Mutating an antibody Fv against a TrmB domain protein

The target is a transcription regulator TrmB N-terminal domain-containing protein from Bacteria candidate phyla.

Target sequence: MDLSTSVDFWSELDADVLRCLVERHGEMTPAEIGRDLGISEGAVCSILGMLVEAGRVRICSVEGIV

Starting heavy and light chains, each numbered sequentially: VH: EVQLQQSGPELEKPGASVKISCKASGYTFTDYFMNWVKQSNGKSLEWIGNIDPDDGRTSYNQKFKGRATLTVDKSSSTAYMQLKSLTSEDSAVYYCARIDLLYGRFDYWGQGTTLTVSS VL: DIQMTQSPASLSASVGETVTITCRASKNVGSFLAWYQQKQGKSPQLLVYNTNSLFEGVPSRFSGSGSGTQFSLKINSLQPEDFGSYYCQHTLYYRSTFGGGTKLEIK

In silico complex, binder last:
């Protein structure tokens, strides 16, 4: 897949995710972000992964489920 | 076992309103959005809208805005779709389907409710 | 809204053949694409989600592929119980749209 040709559409979603986090002034779960933005939680997780790599988002906690 | 049980067939006249129910069982009702889908002529699938049963928040396809109203009753785990100002073009099968929020998929569907609108 | 264009609209094939149905999205939906099967007189049932993941109980002769805007559902070694209608659906937004459907008939 050529991600460079799709960046404009997903760059709007990236911005929406960042805005959601900034406006909340706190930590949010992917589920909360997805509900607020009306997008699937899996898509939120993909966007967050890219934002973490770009240094724009920090992961505060994770939990392993056994 | 997850089940979505819809109310029975409806026969209505143009200009009337109808309210179709969808009773959920086998899962936590408030954990999944409930969606409504119209199927015309046994082929076309059209998303009508969804409702978050936890807080009642709705989203609608623009084609149905103002005519469709989605509600829930948490105590009975039942979702409702009301459609008003009926025309013959509203004759169709209507489905409820829950959405898996992680993948956005419609993993379970009701059996369908046939609506016939005729003069 | 994201438009889903599905082809072909109808398809005839014999038991044992392999068939492929395609779906195009008007915008990039990543991997968020599902396929549904609807047998005559029944509600749709989920077959494939997230492009290529089989839902519980779906036979391995079904497979999905694609990404972005172009997707396919492949049915290997077609069985009599596979005929019916098939629909694609983007699953990126909860506000969802469906392809126009493909009616699969057994010759």
């Amino acid at each position: 897949m050529d991600l460079s040709t799709s960046v404009d559409f997903w760059s709007e979603l990236d911005a929406d995710v960042l805005r959601c986090l900034v406006e909340r002034h706190g930590e949010m779960t992917p589920a909360e972000i997805g509900r607020d933005l009306g997008i699937s939680e899996g898509a939120v997780c993909s966007i967050l992964g890219m934002l973490v790599e770009a240094g724009r988002v920090r992961i505060c906690s994770v939990e392993g489920i056994v | 076992e997850v089940q979505l049980q819809q109310s029975g067939p409806e026969l209505e006249k143009p200009g009337a309103s109808v309210k179709i129910s969808c009773k959920a069982s086998g899962y936590t009702f408030t954990d999944y959005f409930m969606n409504w889908v119209k199927q015309s002529n046994g082929k076309s699938l059209e998303w009508i809208g969804n409702i978050d049963p936890d807080d009642g928040r709705t989203s609608y396809n623009q084609k149905f805005k103002g005519r469709a109203t989605l509600t829930v009753d948490k105590s009975s785990s039942t979702a409702y779709m009301q459609l008003k100002s009926l025309t013959s073009e509203d004759s169709a099968v209507y489905y409820c389907a829950r959405i898996d929020l992680l993948y956005g998929r419609f993993d379970y569907w009701g059996q369908g409710t046939t609506l016939t609108v005729s003069s | 809204d994201i438009q889903m264009t599905q082809s072909p609209a109808s398809l005839s094939a014999s038991v044992g053949e392999t068939v492929t149905i395609t779906c195009r999205a008007s915008k990039n939906v990543g991997s968020f694409l599902a396929w549904y099967q609807q047998k005559q007189g029944k509600s749709p049932q989920l077959l494939v989600y997230n492009t290529n993941s089989l839902f519980e109980g779906v036979p391995s002769r079904f497979s999905g592929s694609g990404s972005g805007t172009q997707f396919s559902l492949k049915i290997n070694s077609l069985q009599p119980e596979d005929f019916g209608s098939y629909y694609c659906q983007h699953t990126l937004y909860y506000r969802s749209t469906f392809g126009g459907g493909t009616k699969l008939e057994i010759k």

Every structure and binding outcome described here was computed, and none was measured.

The first design carried heavy L102F in CDR-H3, where leucine had rested against target Glu41 and formed a backbone hydrogen bond with Gly42. It was a better predicted binder than the start and was carried forward. Phe102 packed against both residues and bonded to both backbones. Glycine leaves a helix surface exposed, and a flat ring probably covered it more fully.

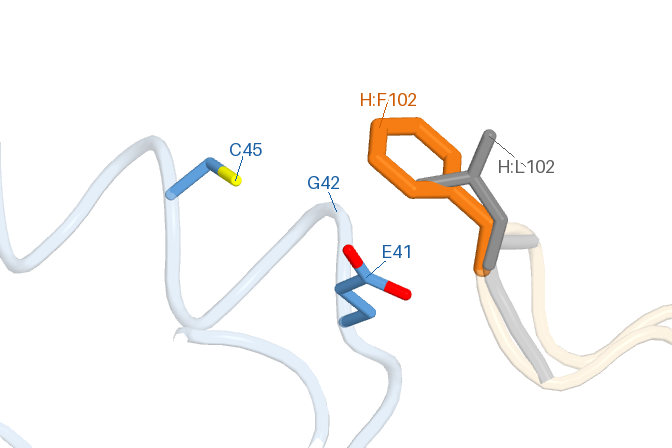
Heavy L102F beside target Glu41, Gly42 and Cys45, with the old side chain gray, the new one orange and target residues blue. In every panel, a dashed line is a polar contact in that particular model; the text counts only contacts that most of the models share.

The next design combined heavy D54R and G56D in CDR-H2, where neither original residue had steadily touched the target. The pair was expected to enhance affinity, and both mutations were kept. Arg54 lay against target Arg35 despite their like charges, while Asp56 made no lasting contact. Arginines can stack when nearby acids offset their charge, but the gain cannot be assigned to either mutation alone.

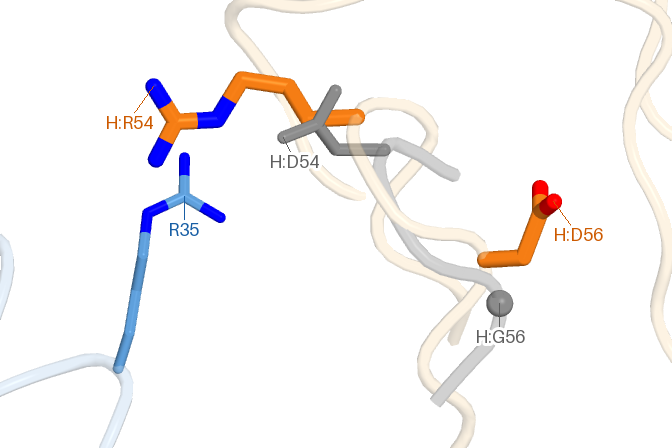
Heavy D54R and G56D with target Arg35.

Light N28L replaced a CDR-L1 asparagine that packed against target Trp10. This gave a poorer predicted binder than the best design so far. Leu28 touched target Phe9 instead, and light Thr91 and Leu92 lost backbone hydrogen bonds to target Ser40. The new hydrophobic contact may have shifted the light chain away from those bonds.

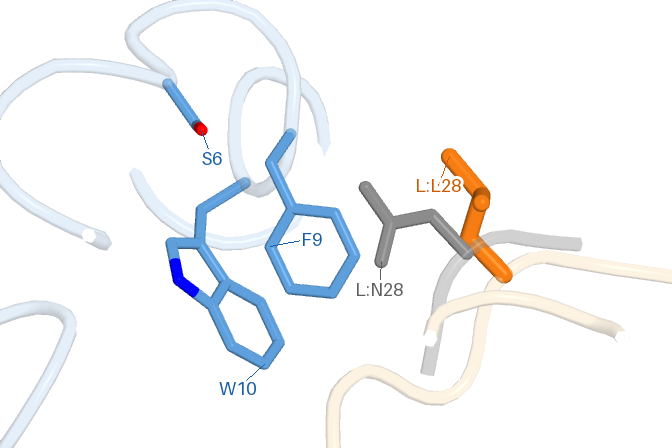
Light N28L with target Ser6, Phe9 and Trp10.

Heavy F102L was then paired with light Y94Q in CDR-L3. Phe102 had covered target Glu41 and Gly42, while Tyr94 had lain along the target's Gly38–Ser40 loop, hydrogen bonding to the backbone of Gly38, Ile39 and Glu41. Together the mutations were expected to reduce affinity sharply. No reliable binding arrangement emerged. Leu102 had been workable at the start, which casts suspicion on Gln94, though its effect was not isolated.

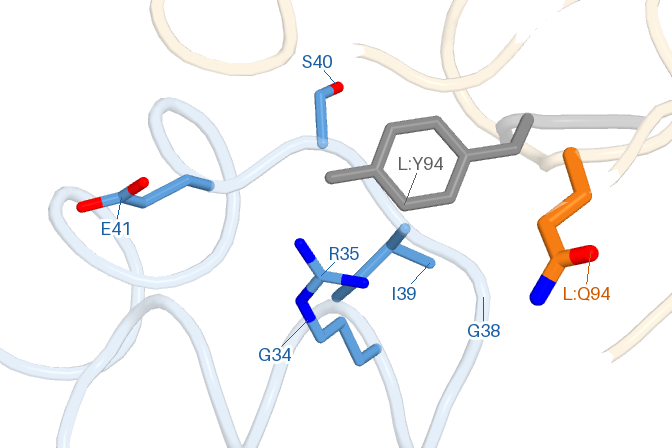
Light Y94Q laid onto the earlier design's pose, with target Gly34, Arg35 and Gly38 through Glu41.

Light Y93M changed a CDR-L3 tyrosine that sat against target Leu13 and Ile39. A better predicted binder resulted, and it became the best design so far. Met93 only grazed target Phe9 and the Gly38–Ser40 loop. Elsewhere, light Ile2 reached Phe9, and the backbones of light Asn28 and heavy Thr30 gained hydrogen bonds to target Trp10 and Arg35, respectively. A slimmer, flexible side chain may have let both chains settle closer.

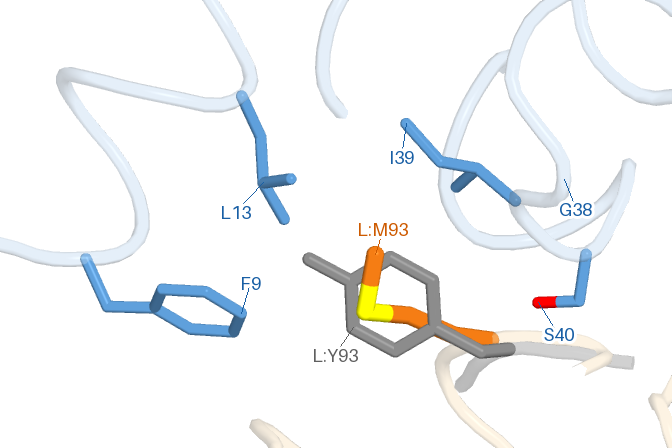
Light Y93M with target Phe9, Leu13, Gly38, Ile39 and Ser40.

Heavy D100P altered a CDR-H3 aspartate with no steady target contact. The design was a far poorer predicted binder, and it could not be placed on the target with confidence. Proline restricts the backbone and lacks an amide hydrogen, so it may have distorted the loop that presents heavy Leu101 and Phe102.

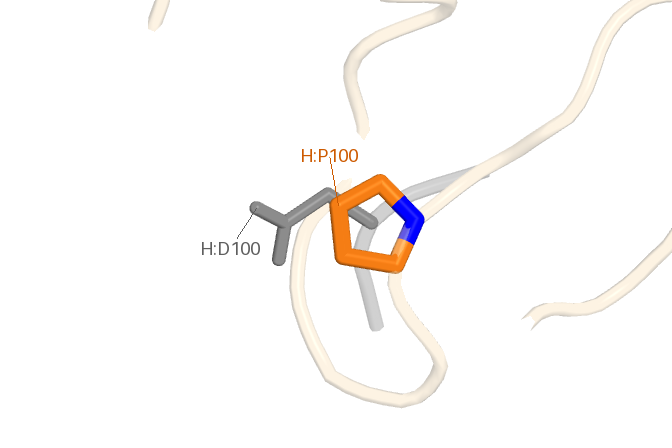
Heavy D100P laid onto the earlier design's pose, with no target residue close enough to be drawn.

Heavy R57S shortened a CDR-H2 arginine that hydrogen bonded to the backbone of target Arg35 and leaned on Asp36. A large reduction in affinity was expected. Ser57 made no stable contact, and light Tyr94 lost its bond to the target Glu41 backbone. Serine probably lacked the reach and positive charge that suit a site beside an aspartate.

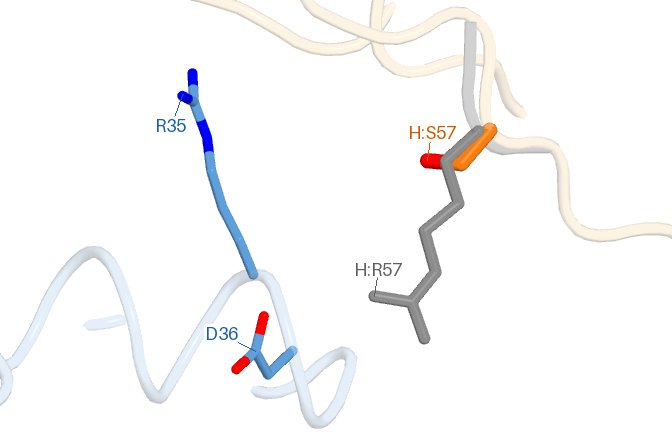
Heavy R57S with target Arg35 and Asp36.

Another design joined heavy I99L to D100P, at two CDR-H3 positions that had no regular contact with the target. It was a much poorer predicted binder than the best design so far. Again no dependable pose was found. Since proline alone had done similar damage, this showed only that Leu99 did not rescue it.

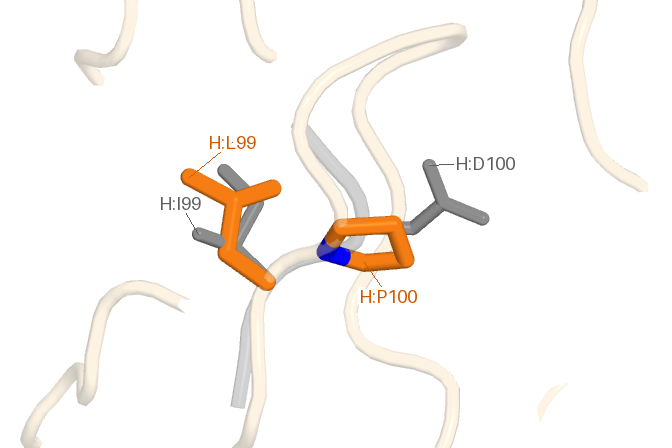
Heavy I99L and D100P laid onto the earlier design's pose, with no target residue close enough to be drawn.

Heavy R57K returned to the arginine that met target Arg35 and Asp36. Predicted affinity was essentially unchanged, and arginine was retained. Lys57 merely brushed those residues, while light Met93 gained contact with target Phe9. Set beside the serine result, this suggested that length and positive charge mattered more than arginine's particular hydrogen bond.

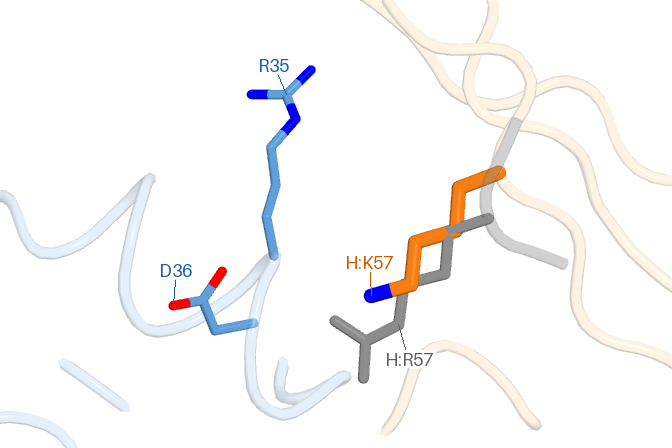
Heavy R57K with target Arg35 and Asp36.

Light Y94H exchanged the tyrosine lying along target Gly38, Ile39 and Ser40 for histidine. The mutation was expected to reduce affinity. His94 kept the backbone bond to Gly38 and packed on Gly38 and Ile39, but lost Ser40 and the bonds to the Ile39 and Glu41 backbones. Heavy Phe102 gained a backbone bond to Glu41, yet the smaller ring apparently spanned too little of the target loop.

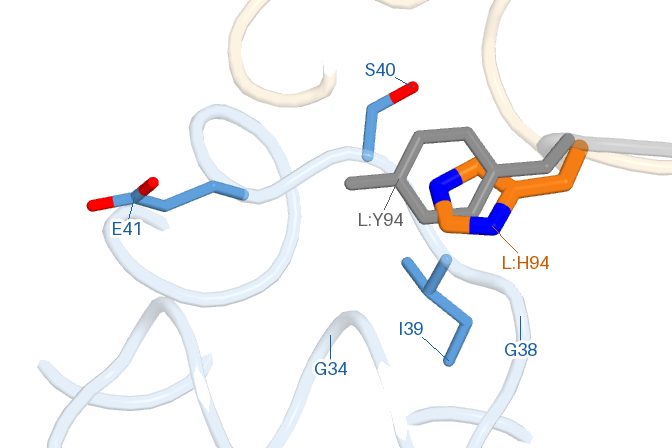
Light Y94H with target Gly34 and Gly38 through Glu41.

Heavy I99L was next combined with light G30N. Ile99 had made no steady contact, and Gly30 in CDR-L1 had just skimmed target Trp10. This design was a far poorer predicted binder. Leu99 stayed out of contact, Asn30 packed against Trp10, and light Met93 reached target Phe9. However, hydrogen bonds from heavy Thr30 to target Arg35, light Leu92 to Ser40 and light Tyr94 to Glu41 disappeared. Either mutation could have disturbed the fit.

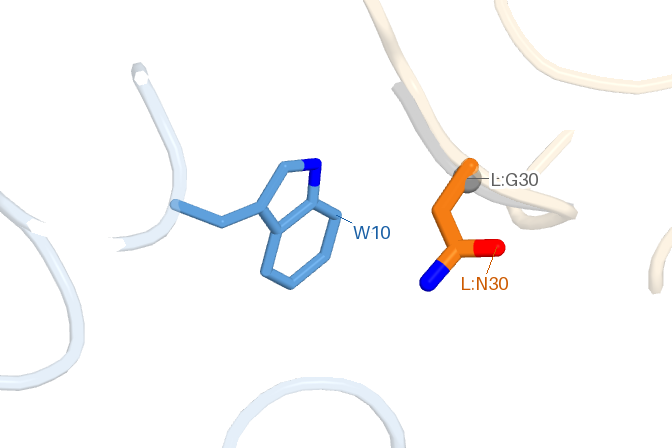
Light G30N with target Trp10.

Light Y94R put arginine in place of the tyrosine that covered the target's Gly38–Ser40 loop. Affinity was expected to fall steeply. Arg94 bonded to the backbones of target Gly34, Gly38 and Ile39, but packed only on Gly38 and made no bond to Glu41. Although light Met93 gained contact with Ile39, heavy Thr30 and Phe33 lost their hold on target Arg35. Extra polar reach seemed a poor substitute for tyrosine's broad ring and hydroxyl.

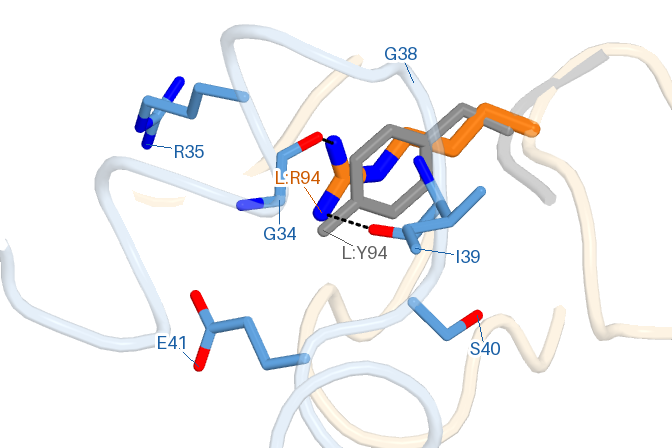
Light Y94R with target Gly34, Arg35 and Gly38 through Glu41.

Heavy F102R replaced the ring over target Glu41 and Gly42. The result was a much poorer predicted binder. Arg102 bonded to both backbones but no longer packed on Gly42, and it formed no salt bridge with Glu41. Light Tyr94 also lost its Glu41 bond, while light Met93 gained target Phe9. Despite the neighbouring acid, this site appeared to prefer a nonpolar cover.

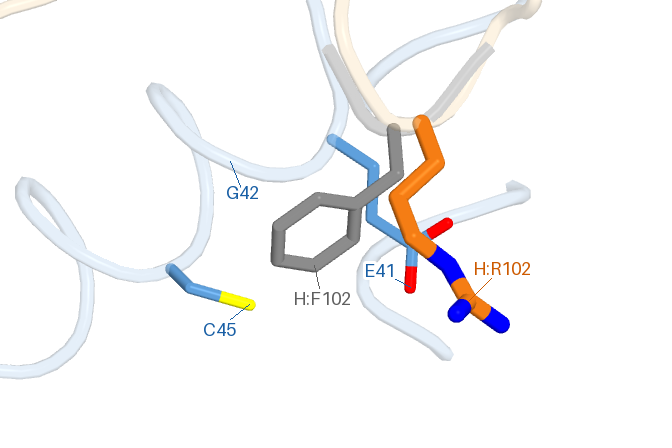
Heavy F102R with target Glu41, Gly42 and Cys45.

Heavy L101N changed a CDR-H3 leucine whose contact was a backbone hydrogen bond with target Glu41. It was expected to reduce affinity. Asn101 preserved that bond and light Met93 reached target Phe9, but the grip on target Arg35 loosened. Heavy Thr30 and Arg54 lost their contacts there, and heavy Arg57 traded its hydrogen bond for packing. Leucine may have helped organize that site indirectly.

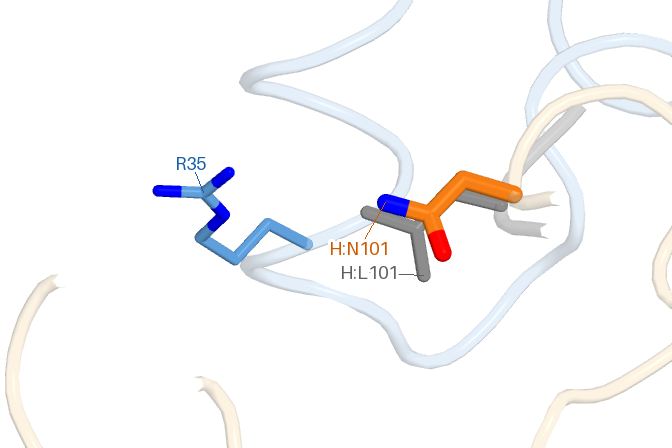
Heavy L101N with target Arg35.

Light G30Y placed tyrosine at the glycine that lightly touched target Trp10. Relative to the best design so far, it was a poorer predicted binder. Tyr30 packed against target Trp10 and Met50 and hydrogen bonded to Asp14, while light Asn28 lost its backbone bond to Trp10. The added contacts do not explain the decline, though CDR-L1 may have depended on glycine's small size or flexibility.

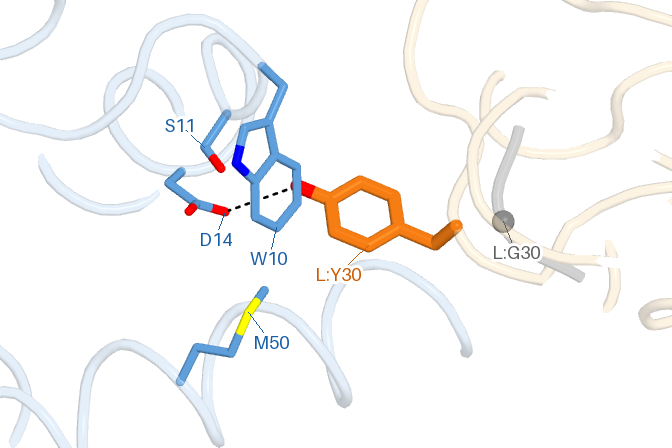
Light G30Y with target Trp10, Ser11, Asp14 and Met50.

The best design overall carried heavy D54R, G56D and L102F with light Y93M. It was a far better predicted binder than the start, although its interface was modelled with only moderate confidence.

Final sequences: VH: EVQLQQSGPELEKPGASVKISCKASGYTFTDYFMNWVKQSNGKSLEWIGNIDPRDDRTSYNQKFKGRATLTVDKSSSTAYMQLKSLTSEDSAVYYCARIDLFYGRFDYWGQGTTLTVSS VL: DIQMTQSPASLSASVGETVTITCRASKNVGSFLAWYQQKQGKSPQLLVYNTNSLFEGVPSRFSGSGSGTQFSLKINSLQPEDFGSYYCQHTLMYRSTFGGGTKLEIK

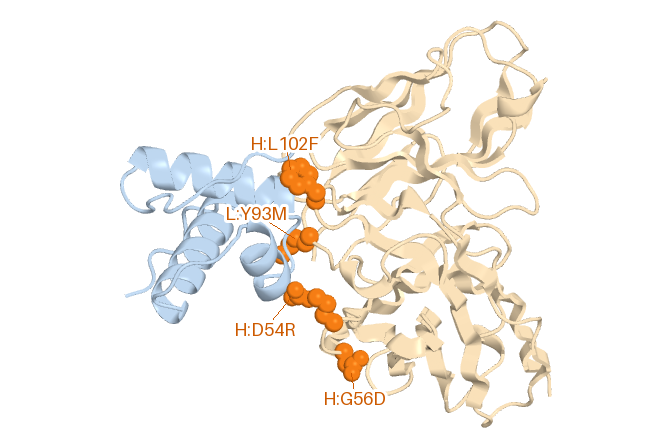
The whole final complex, with the target pale blue, the binder pale orange and side chains that differ from the start as orange spheres.

The predictions favored a binder that follows the target backbone from Gly38 to Gly42. Light Thr91, Leu92 and Tyr94 and heavy Leu101 and Phe102 supplied the hydrogen bonds there. Tyrosine was the preferred side chain at light 94, phenylalanine at heavy 102 and leucine at heavy 101.

On one flank, target Arg35 was held by a salt bridge from heavy Asp52, packing from heavy Phe33 and Arg54, and hydrogen bonds from heavy Thr30 and Arg57. Heavy 57, beside target Asp36, favored a long, positive side chain. On the other flank, target Phe9, Trp10 and Leu13 met light Leu92, with light Ile2 and Lys27 on Phe9 and light Asn28 and Phe32 on Trp10. Methionine suited light 93 better than tyrosine did.

The predictions argued against proline at heavy 100, serine at heavy 57, asparagine at heavy 101, arginine at heavy 102, and histidine or arginine at light 94. They also favored keeping light Asn28 and Gly30, since new contacts there came with the loss of hydrogen bonds nearby.